# Side-chain replacements in a nanobody against an MPN domain protein

The target was an MPN domain-containing protein from Sphingobium.

Target sequence: MPFQANCELGAVDLYDAQGLLIERITLIGDHHSLAIDLAHLVPRLLACPCRTVILHHSHPSGRAEPSEADIAATRAVAGLLRLFGMQLHDHVIVGAQARFSFRGEGLI

Starting nanobody (VHH), numbered sequentially like the target: QVQLVESGGGLVQAGGSLRLSCAASGNIANIPLVGWYRQTPGSQRELVATIRPGITGFAGNTNYVDSVKGRFTISGDNAKNTVYLQMSSLKPEDTAVYYCNLSRSIFPENTEYSYWGQGTQVTVSS

The predicted pose of the binder on its target:
């Protein structure tokens, strides 16, 4: 039986300066990580009039709480986006019964 | 393209409760920001509460103006294309016309990308 419970699922929502959605990039895979996803995403960010990004991802455990690694990676993404004149508006973690907002909890 | 119909307003005594509903005629799953605003005559429309709808529901991503925290709850039901404002412990100063707002922009200040309802009157008597 395939192990679907170990997959991290995610999306990157790209918004223009007016806050309107340009594109949602859906991310699926066993090797999904924030750093790997950014390496695939930077050319897309540079090719569009993107100013604002929202990250979404799920934990394999179904818990919505961020790990220490999630926090560190989120702050690194926020820093990288700022270098390109963009901002990370939020990172939302979706669990089985709840969601966690980094912006809403003051972590970014 | 999206039409909004508010309901649930009316006259209520101070300390009472009302539940406002906002039914949308179109799909709201892609709407990044939903809110309730209120307005008294002669004043600008005031933000009351916002919520960001999601594929898995509406949990945990709400904001409220300080004057209603702990008394009002915004929620939604994507399957019914409906947003709610549960109002409890109502005060005379909550008297206003309440408007539902669906925003295509993640920034609430960009009201030009919004759909507005016609409003529903809430009157709180002392």

Every structure and binding effect described here was predicted by computation rather than measured.

## G54I

The first candidate replaced the binder's Gly54, in CDR2, which grazed the target's Arg99. Predicted affinity following G54I turned out higher, and the candidate became the incumbent. Ile54 made no lasting contact, although Pro32 in CDR1 now met the target's Tyr15. The gain may have been indirect, since a branched residue restricts a loop more than glycine does.

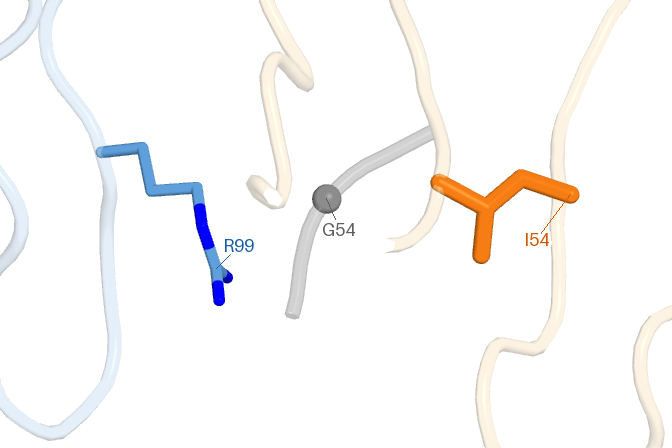
G54I near the target's Arg99, with the old side chain gray, the new one orange and target residues blue. Each close-up shows one of several predicted models, with close polar atoms joined by dashes; the text goes by what most predictions agree on, which may be fewer bonds.

## T56I+A59K+F107L+Y113I

In CDR2, the backbone of Thr56 hydrogen-bonded to the target's Arg99, which Ala59 brushed. In CDR3, Phe107 lay against the target's Gln18 and Gly19, and Tyr113 against Gln18 and Leu20. The computed verdict was a probable large impairment, and the incumbent stayed. No reliable binding arrangement emerged. Removing two aromatic rings or bringing lysine near an arginine could each have contributed.

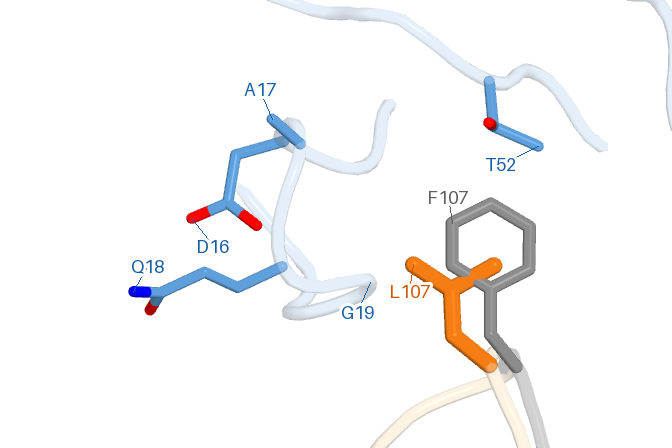
F107L beside target residues Asp16 to Gly19 and Thr52.

## R52L+I55R+T56Y+F107Y

The binder's Arg52 hydrogen-bonded to the target's His89, while Ile55 had no regular partner. Thr56 and Phe107 still met the target's Arg99 and Gln18–Gly19, respectively. Judged against the incumbent, the set conferred improved predicted binding and was carried forward.

Leu52 nestled against the target's Ile54, His89 and Asp90. Arg55 stayed free, Tyr56 skimmed the target's Val94, and Tyr107 added a hydrogen bond to its Thr52. Framework Asn61 also reached the target's Asp90 and Arg103. The broader contact plausibly helped, though no single replacement could be credited.

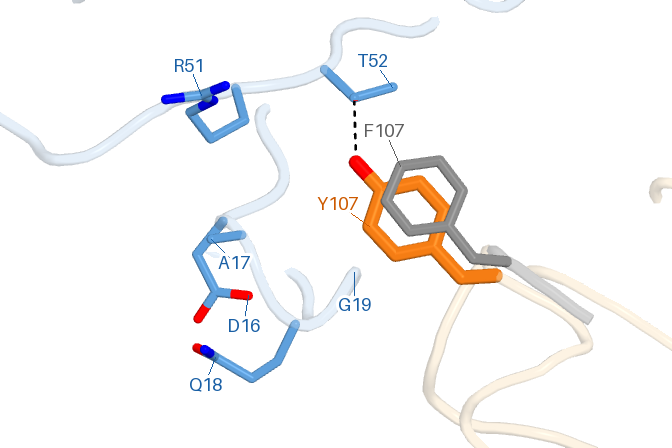
F107Y with the target's Gln18, Gly19, Thr52 and neighbors.

## A29S

Ala29, in CDR1, had no persistent contact with the target. With A29S, modelled binding came out about equal to that of the incumbent, which was retained. Serine found no partner either. Neighboring Asn30 lost its hydrogen bond to the target's Arg24, apparently at little cost.

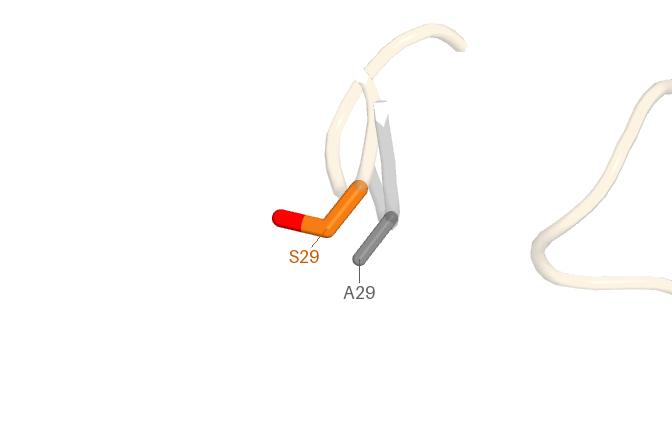
A29S, with no target residue close enough to draw.

## P32K

The binder's Pro32 rested on the ring of the target's Tyr15. For the P32K variant, predicted affinity declined, and the incumbent stood. Lysine lay against the target's Leu21 instead. Asn30 lost the target's Leu21 and Arg24, and Leu52 lost its Ile54. A charged side chain was probably a poor match for the largely nonpolar Tyr15–Leu21 patch.

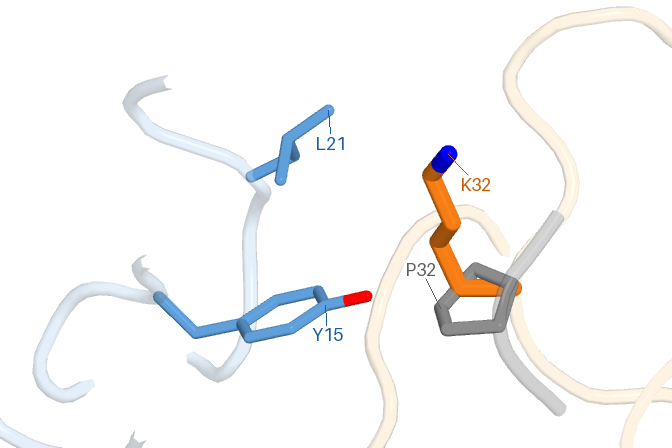
P32K beside the target's Tyr15 and Leu21.

## N30I+Y56R+G57K

The binder's Asn30 touched the target's Leu21 and hydrogen-bonded to Arg24. Tyr56 skimmed the target's Val94, and the backbone of Gly57 bonded to its Arg99. Computed affinity following these replacements turned out far lower, and they were discarded. None of the new residues held a contact, and Asn61 lost the target's Asp90 and Arg103. Added positive charge near Arg99 may have pushed CDR2 away.

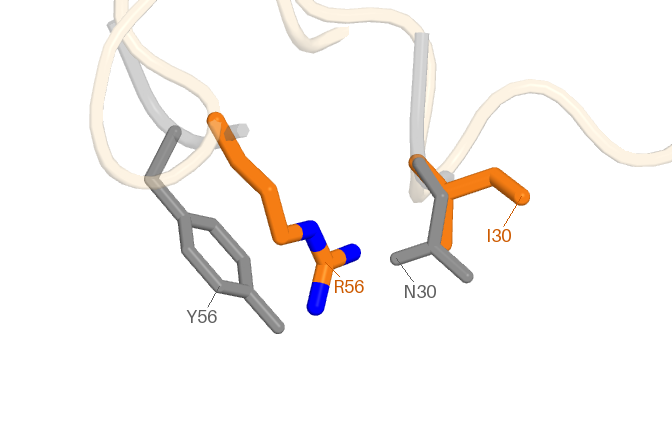
Y56R and N30I, with the old binder laid onto the new pose and no target residue near enough to draw.

## Y56L+G57A+R104H

This candidate changed Tyr56 and Gly57, next to the target's Val94 and Arg99, and CDR3's Arg104, which brushed target residues Gly19 to Leu21. The prediction was a probable impairment, leaving the incumbent in place. His104 kept the same light touch, but Leu56 and Ala57 engaged nothing, and Asn30 and Pro32 lost their CDR1 contacts. Those uncompensated losses may have accounted for the decline.

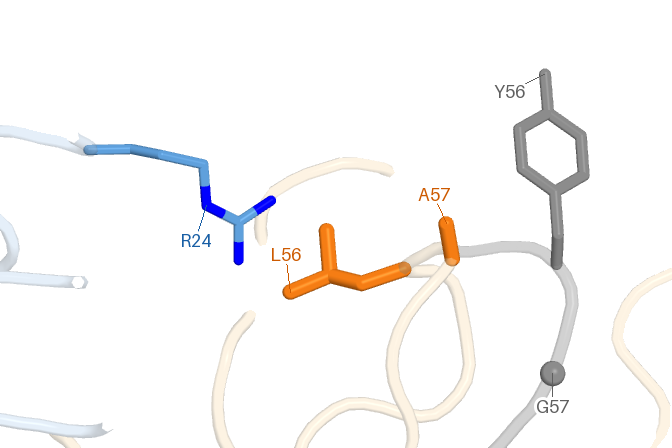
Y56L and G57A with the target's Arg24, the old binder laid onto the new pose.

## P53L+Y56G+Y107F

The binder's Pro53 had no stable partner, and Tyr56 only skimmed the target's Val94. Tyr107 lay on the target's Gln18 and Gly19 and hydrogen-bonded to Thr52. Judged against the incumbent, the candidate conferred improved modelled binding and took its place.

Leu53 remained free, Gly56 grazed the target's Arg99, and Phe107 touched Gln18, Gly19 and Thr52 without needing a hydroxyl. The backbone of the binder's Ile54 now bonded to Arg99, and Arg55 reached the target's His56 and His57, although Asn30 and Pro32 lost their contacts. Moving the proline out and a glycine in may have let CDR2 settle more favorably.

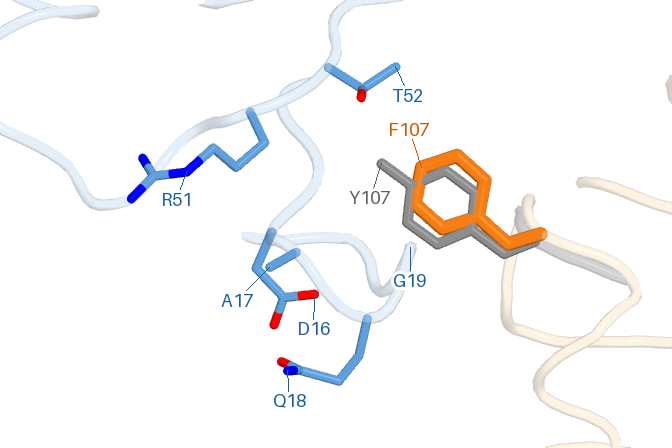
Y107F with the target's Gln18, Gly19, Thr52 and neighbors.

## S105R

Ser105, in CDR3, hydrogen-bonded to the backbone of the target's Gln18 and sat against Gly19. With S105R, predicted binding came out much weaker than for the incumbent, which was kept. Arginine preserved both interactions, and Pro32 regained the target's Tyr15, but Arg55 lost the target's His57, Val94 and Arg99. The local contacts did not explain so large a drop; the extra bulk may have disturbed how CDR2 was seated.

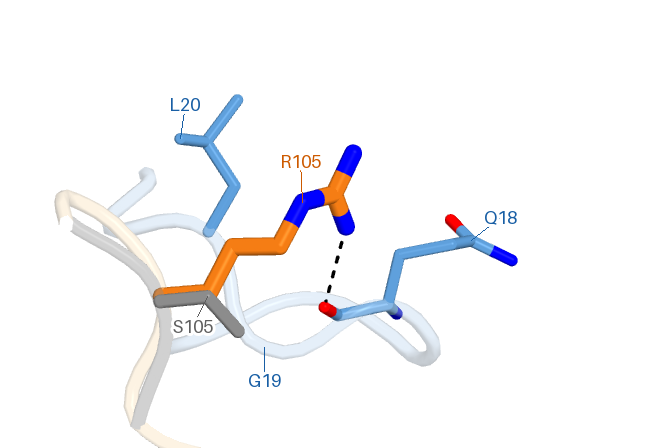
S105R against the target's Gln18, Gly19 and Leu20.

## N30Y+A59Y+Y113L

The binder's Asn30 was by now unengaged, Ala59 fitted against the target's Val92 and Arg99, and Tyr113 lay on its Leu20. For this variant, computed affinity declined, and the incumbent remained. Tyr30 reached the target's Leu21 and Leu113 kept Leu20, but Tyr59 only brushed alanine's former partners. The binder's Leu52 and Ile54 both lost the target's Ile54. Tyrosine may have been too large at position 59, though it was not tested alone.

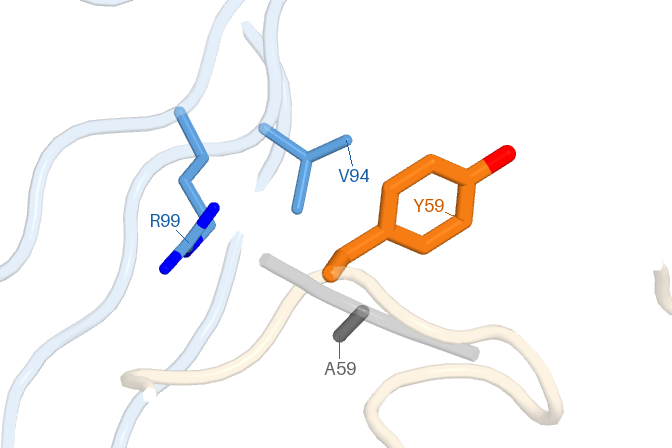
A59Y near the target's Val94 and Arg99, the old binder laid onto the new pose.

## R55V+F107I

The binder's Arg55 hydrogen-bonded to the target's His56 and, through its backbone, to Arg99, while touching His57 and Val94. Phe107 covered the target's Gln18, Gly19 and Thr52. Predicted affinity following R55V+F107I turned out lower, so neither was adopted. The binder shifted, with Val55 retaining only His56 and Ile107 losing Thr52. Leu52 and Ile54 in CDR2 also shed contacts. The shorter side chains probably lacked the necessary reach.

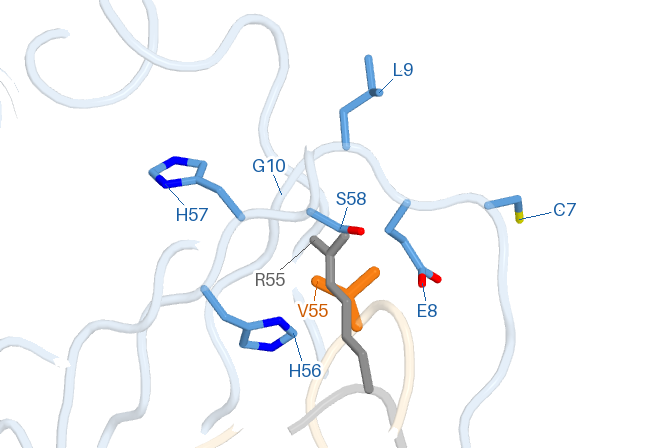
R55V with target residues Cys7 to Gly10 and His56 to Ser58.

## P32M+G57Y

The binder's Pro32 and Gly57 made only glancing contact with the target's Tyr15 and Arg99, respectively. The model indicated a probable improvement, and the pair entered the incumbent.

Met32 spanned the target's Tyr15 and Leu21, a surface suited to a flexible nonpolar chain, and Tyr57 lay against its Pro2. Asn61 gained a hydrogen bond to the target's Ser101, while Arg55 moved against its Arg24 despite their like charges. The new packing apparently outweighed that repulsion and some contacts lost by Leu52 and Ile54 in CDR2.

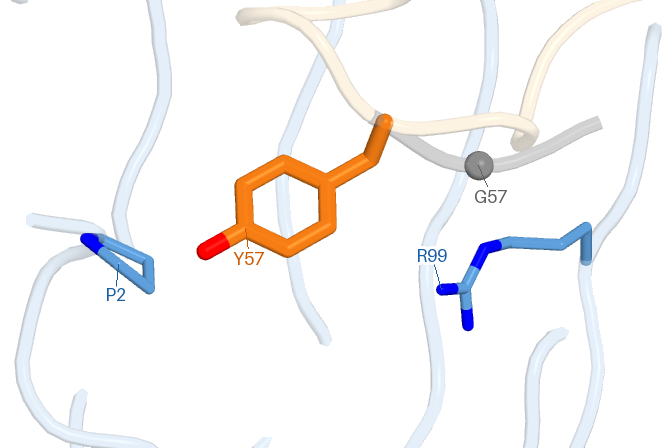
G57Y with the target's Pro2 and Arg99.

## S105A+I106V

Ser105 bonded to the backbone of the target's Gln18. The binder's Ile106 sat among the target's Tyr15, Gly19, Ile54 and His89, with a backbone-to-backbone hydrogen bond to Gly19. Judged against the incumbent, the pair conferred greatly diminished predicted binding and was dropped. Alanine could not make serine's hydrogen bond, and valine kept the backbone bond but no longer reached Ile54 or His89. Together, a hydroxyl and one carbon seemed to matter a great deal.

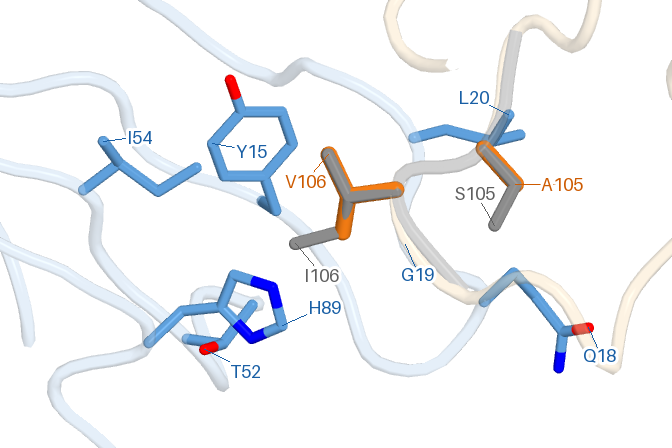
I106V and S105A amid the target's Tyr15, Gln18, Gly19, Ile54 and His89.

## I54V+Y57S+R104T+Y113T

The binder's Ile54 touched the target's His56 and Val92, and Tyr57 its Pro2. Arg104 brushed the target's Gly19 and Leu20, while Tyr113 covered Gln18 and Leu20. With these replacements, modelled binding came out far weaker than for the incumbent, which stayed. Thr104 behaved like arginine, but Val54 lost Val92, Ser57 lost Pro2 and Thr113 lost Gln18. The contacts of Arg55 with the target's Arg24 and Asn61's bond to its Ser101 also disappeared. Trimming several side chains at once probably removed too much contact surface.

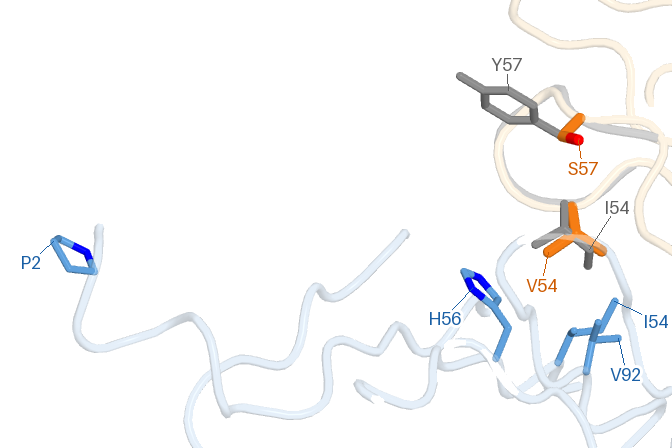
I54V and Y57S near the target's Pro2, Ile54, His56 and Val92.

## Y57Q

The binder's Tyr57 rested against the target's Pro2. For the Y57Q variant, predicted affinity held roughly steady, and the incumbent was unchanged. Glutamine made no lasting contact, and Asn61 lost its bond to the target's Ser101. Both interactions therefore looked dispensable, suggesting that Met32 contributed more than the tyrosine ring to their earlier joint gain.

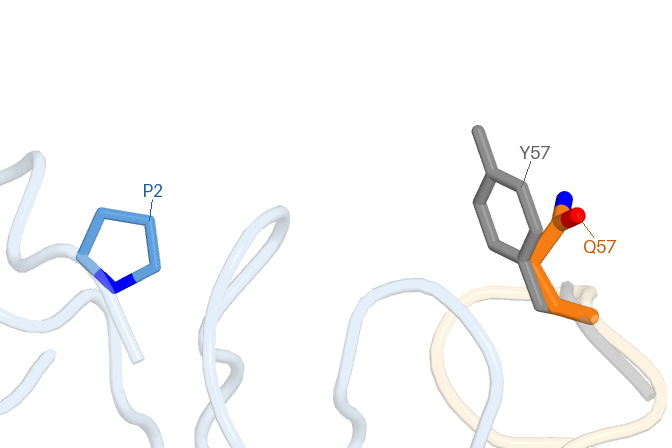
Y57Q near the target's Pro2.

## I106Y

The binder's Ile106 occupied the space between the target's Tyr15, Gly19, Ile54 and His89. Computed affinity following I106Y turned out far lower, and the incumbent was retained. The complex could no longer be modelled with confidence. A long, rigid ring with a polar tip probably did not fit a site that accommodated isoleucine.

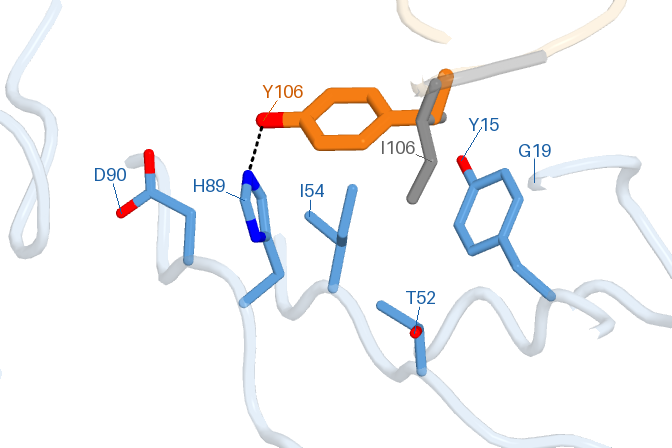
I106Y among the target's Tyr15, Gly19, Thr52, Ile54, His89 and Asp90.

## R55E+S105A+I106L+F107Q

The binder's Arg55 lay against the target's Phe3, His56 and like-charged Arg24. Ser105, Ile106 and Phe107 held the target's Gln18–Gly19 loop, with Phe107 also reaching Thr52 and His89. The predicted result was a probable severe impairment, and the candidate was set aside. No dependable arrangement was found. Any attraction between glutamate and Arg24 was presumably overwhelmed by the disruption of CDR3, though the effects could not be separated.

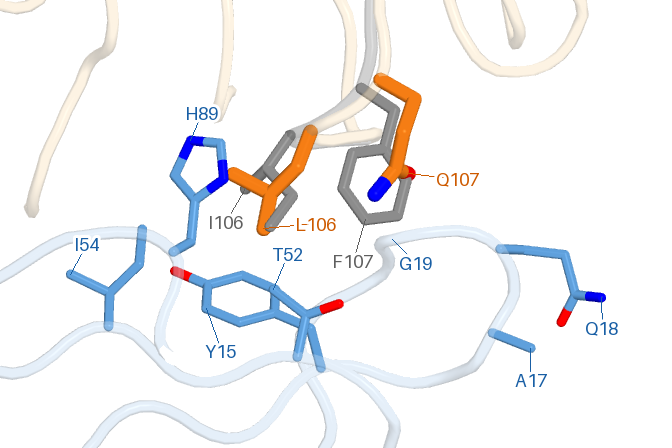
I106L and F107Q with the target's Tyr15, Gln18, Gly19, Thr52, Ile54 and His89.

## The final design

The best design was the incumbent established by P32M+G57Y. It differed from the start by P32M+R52L+P53L+G54I+I55R+T56G+G57Y, with position 107 returned to phenylalanine. Its interface was modelled confidently, and its predicted binding was far better than the starting nanobody's.

Final sequence: QVQLVESGGGLVQAGGSLRLSCAASGNIANIMLVGWYRQTPGSQRELVATILLIRGYFAGNTNYVDSVKGRFTISGDNAKNTVYLQMSSLKPEDTAVYYCNLSRSIFPENTEYSYWGQGTQVTVSS

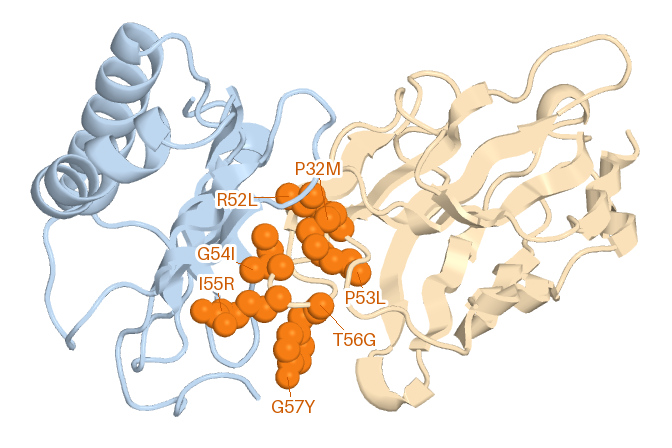
The whole final complex, with the target pale blue, the binder pale orange and side chains that differ from the start as orange spheres.

## What the predictions favored

The predictions favored preserving CDR3's hold on the target's Gln18–Leu20 loop. That meant a small hydrogen-bonding serine at binder position 105, isoleucine at 106 reaching the target's Tyr15, Ile54 and His89, and an aromatic ring at 107. Asn110 added a bond to the target's Gln18 backbone, and Tyr113 covered Gln18 and Leu20, although the former was never varied and the latter never varied alone.

Around that anchor, the preferred binder had nonpolar side chains: methionine at 32 for the target's Tyr15 and Leu21, leucine at 52 for its Ile54, and isoleucine at 54 for its His56 and Val92. A long arginine at 55, glycine at 56 and a small alanine at 59 accompanied the best results, without being tested singly. Positions 29 and 57 tolerated serine and glutamine, respectively.

The clearest things to avoid were arginine at 105, tyrosine at 106 and lysine at 32. In combinations, the predictions also disfavored trimming 105 and 106, removing the rings at 107 or 113, and adding positive charge near the target's Arg99.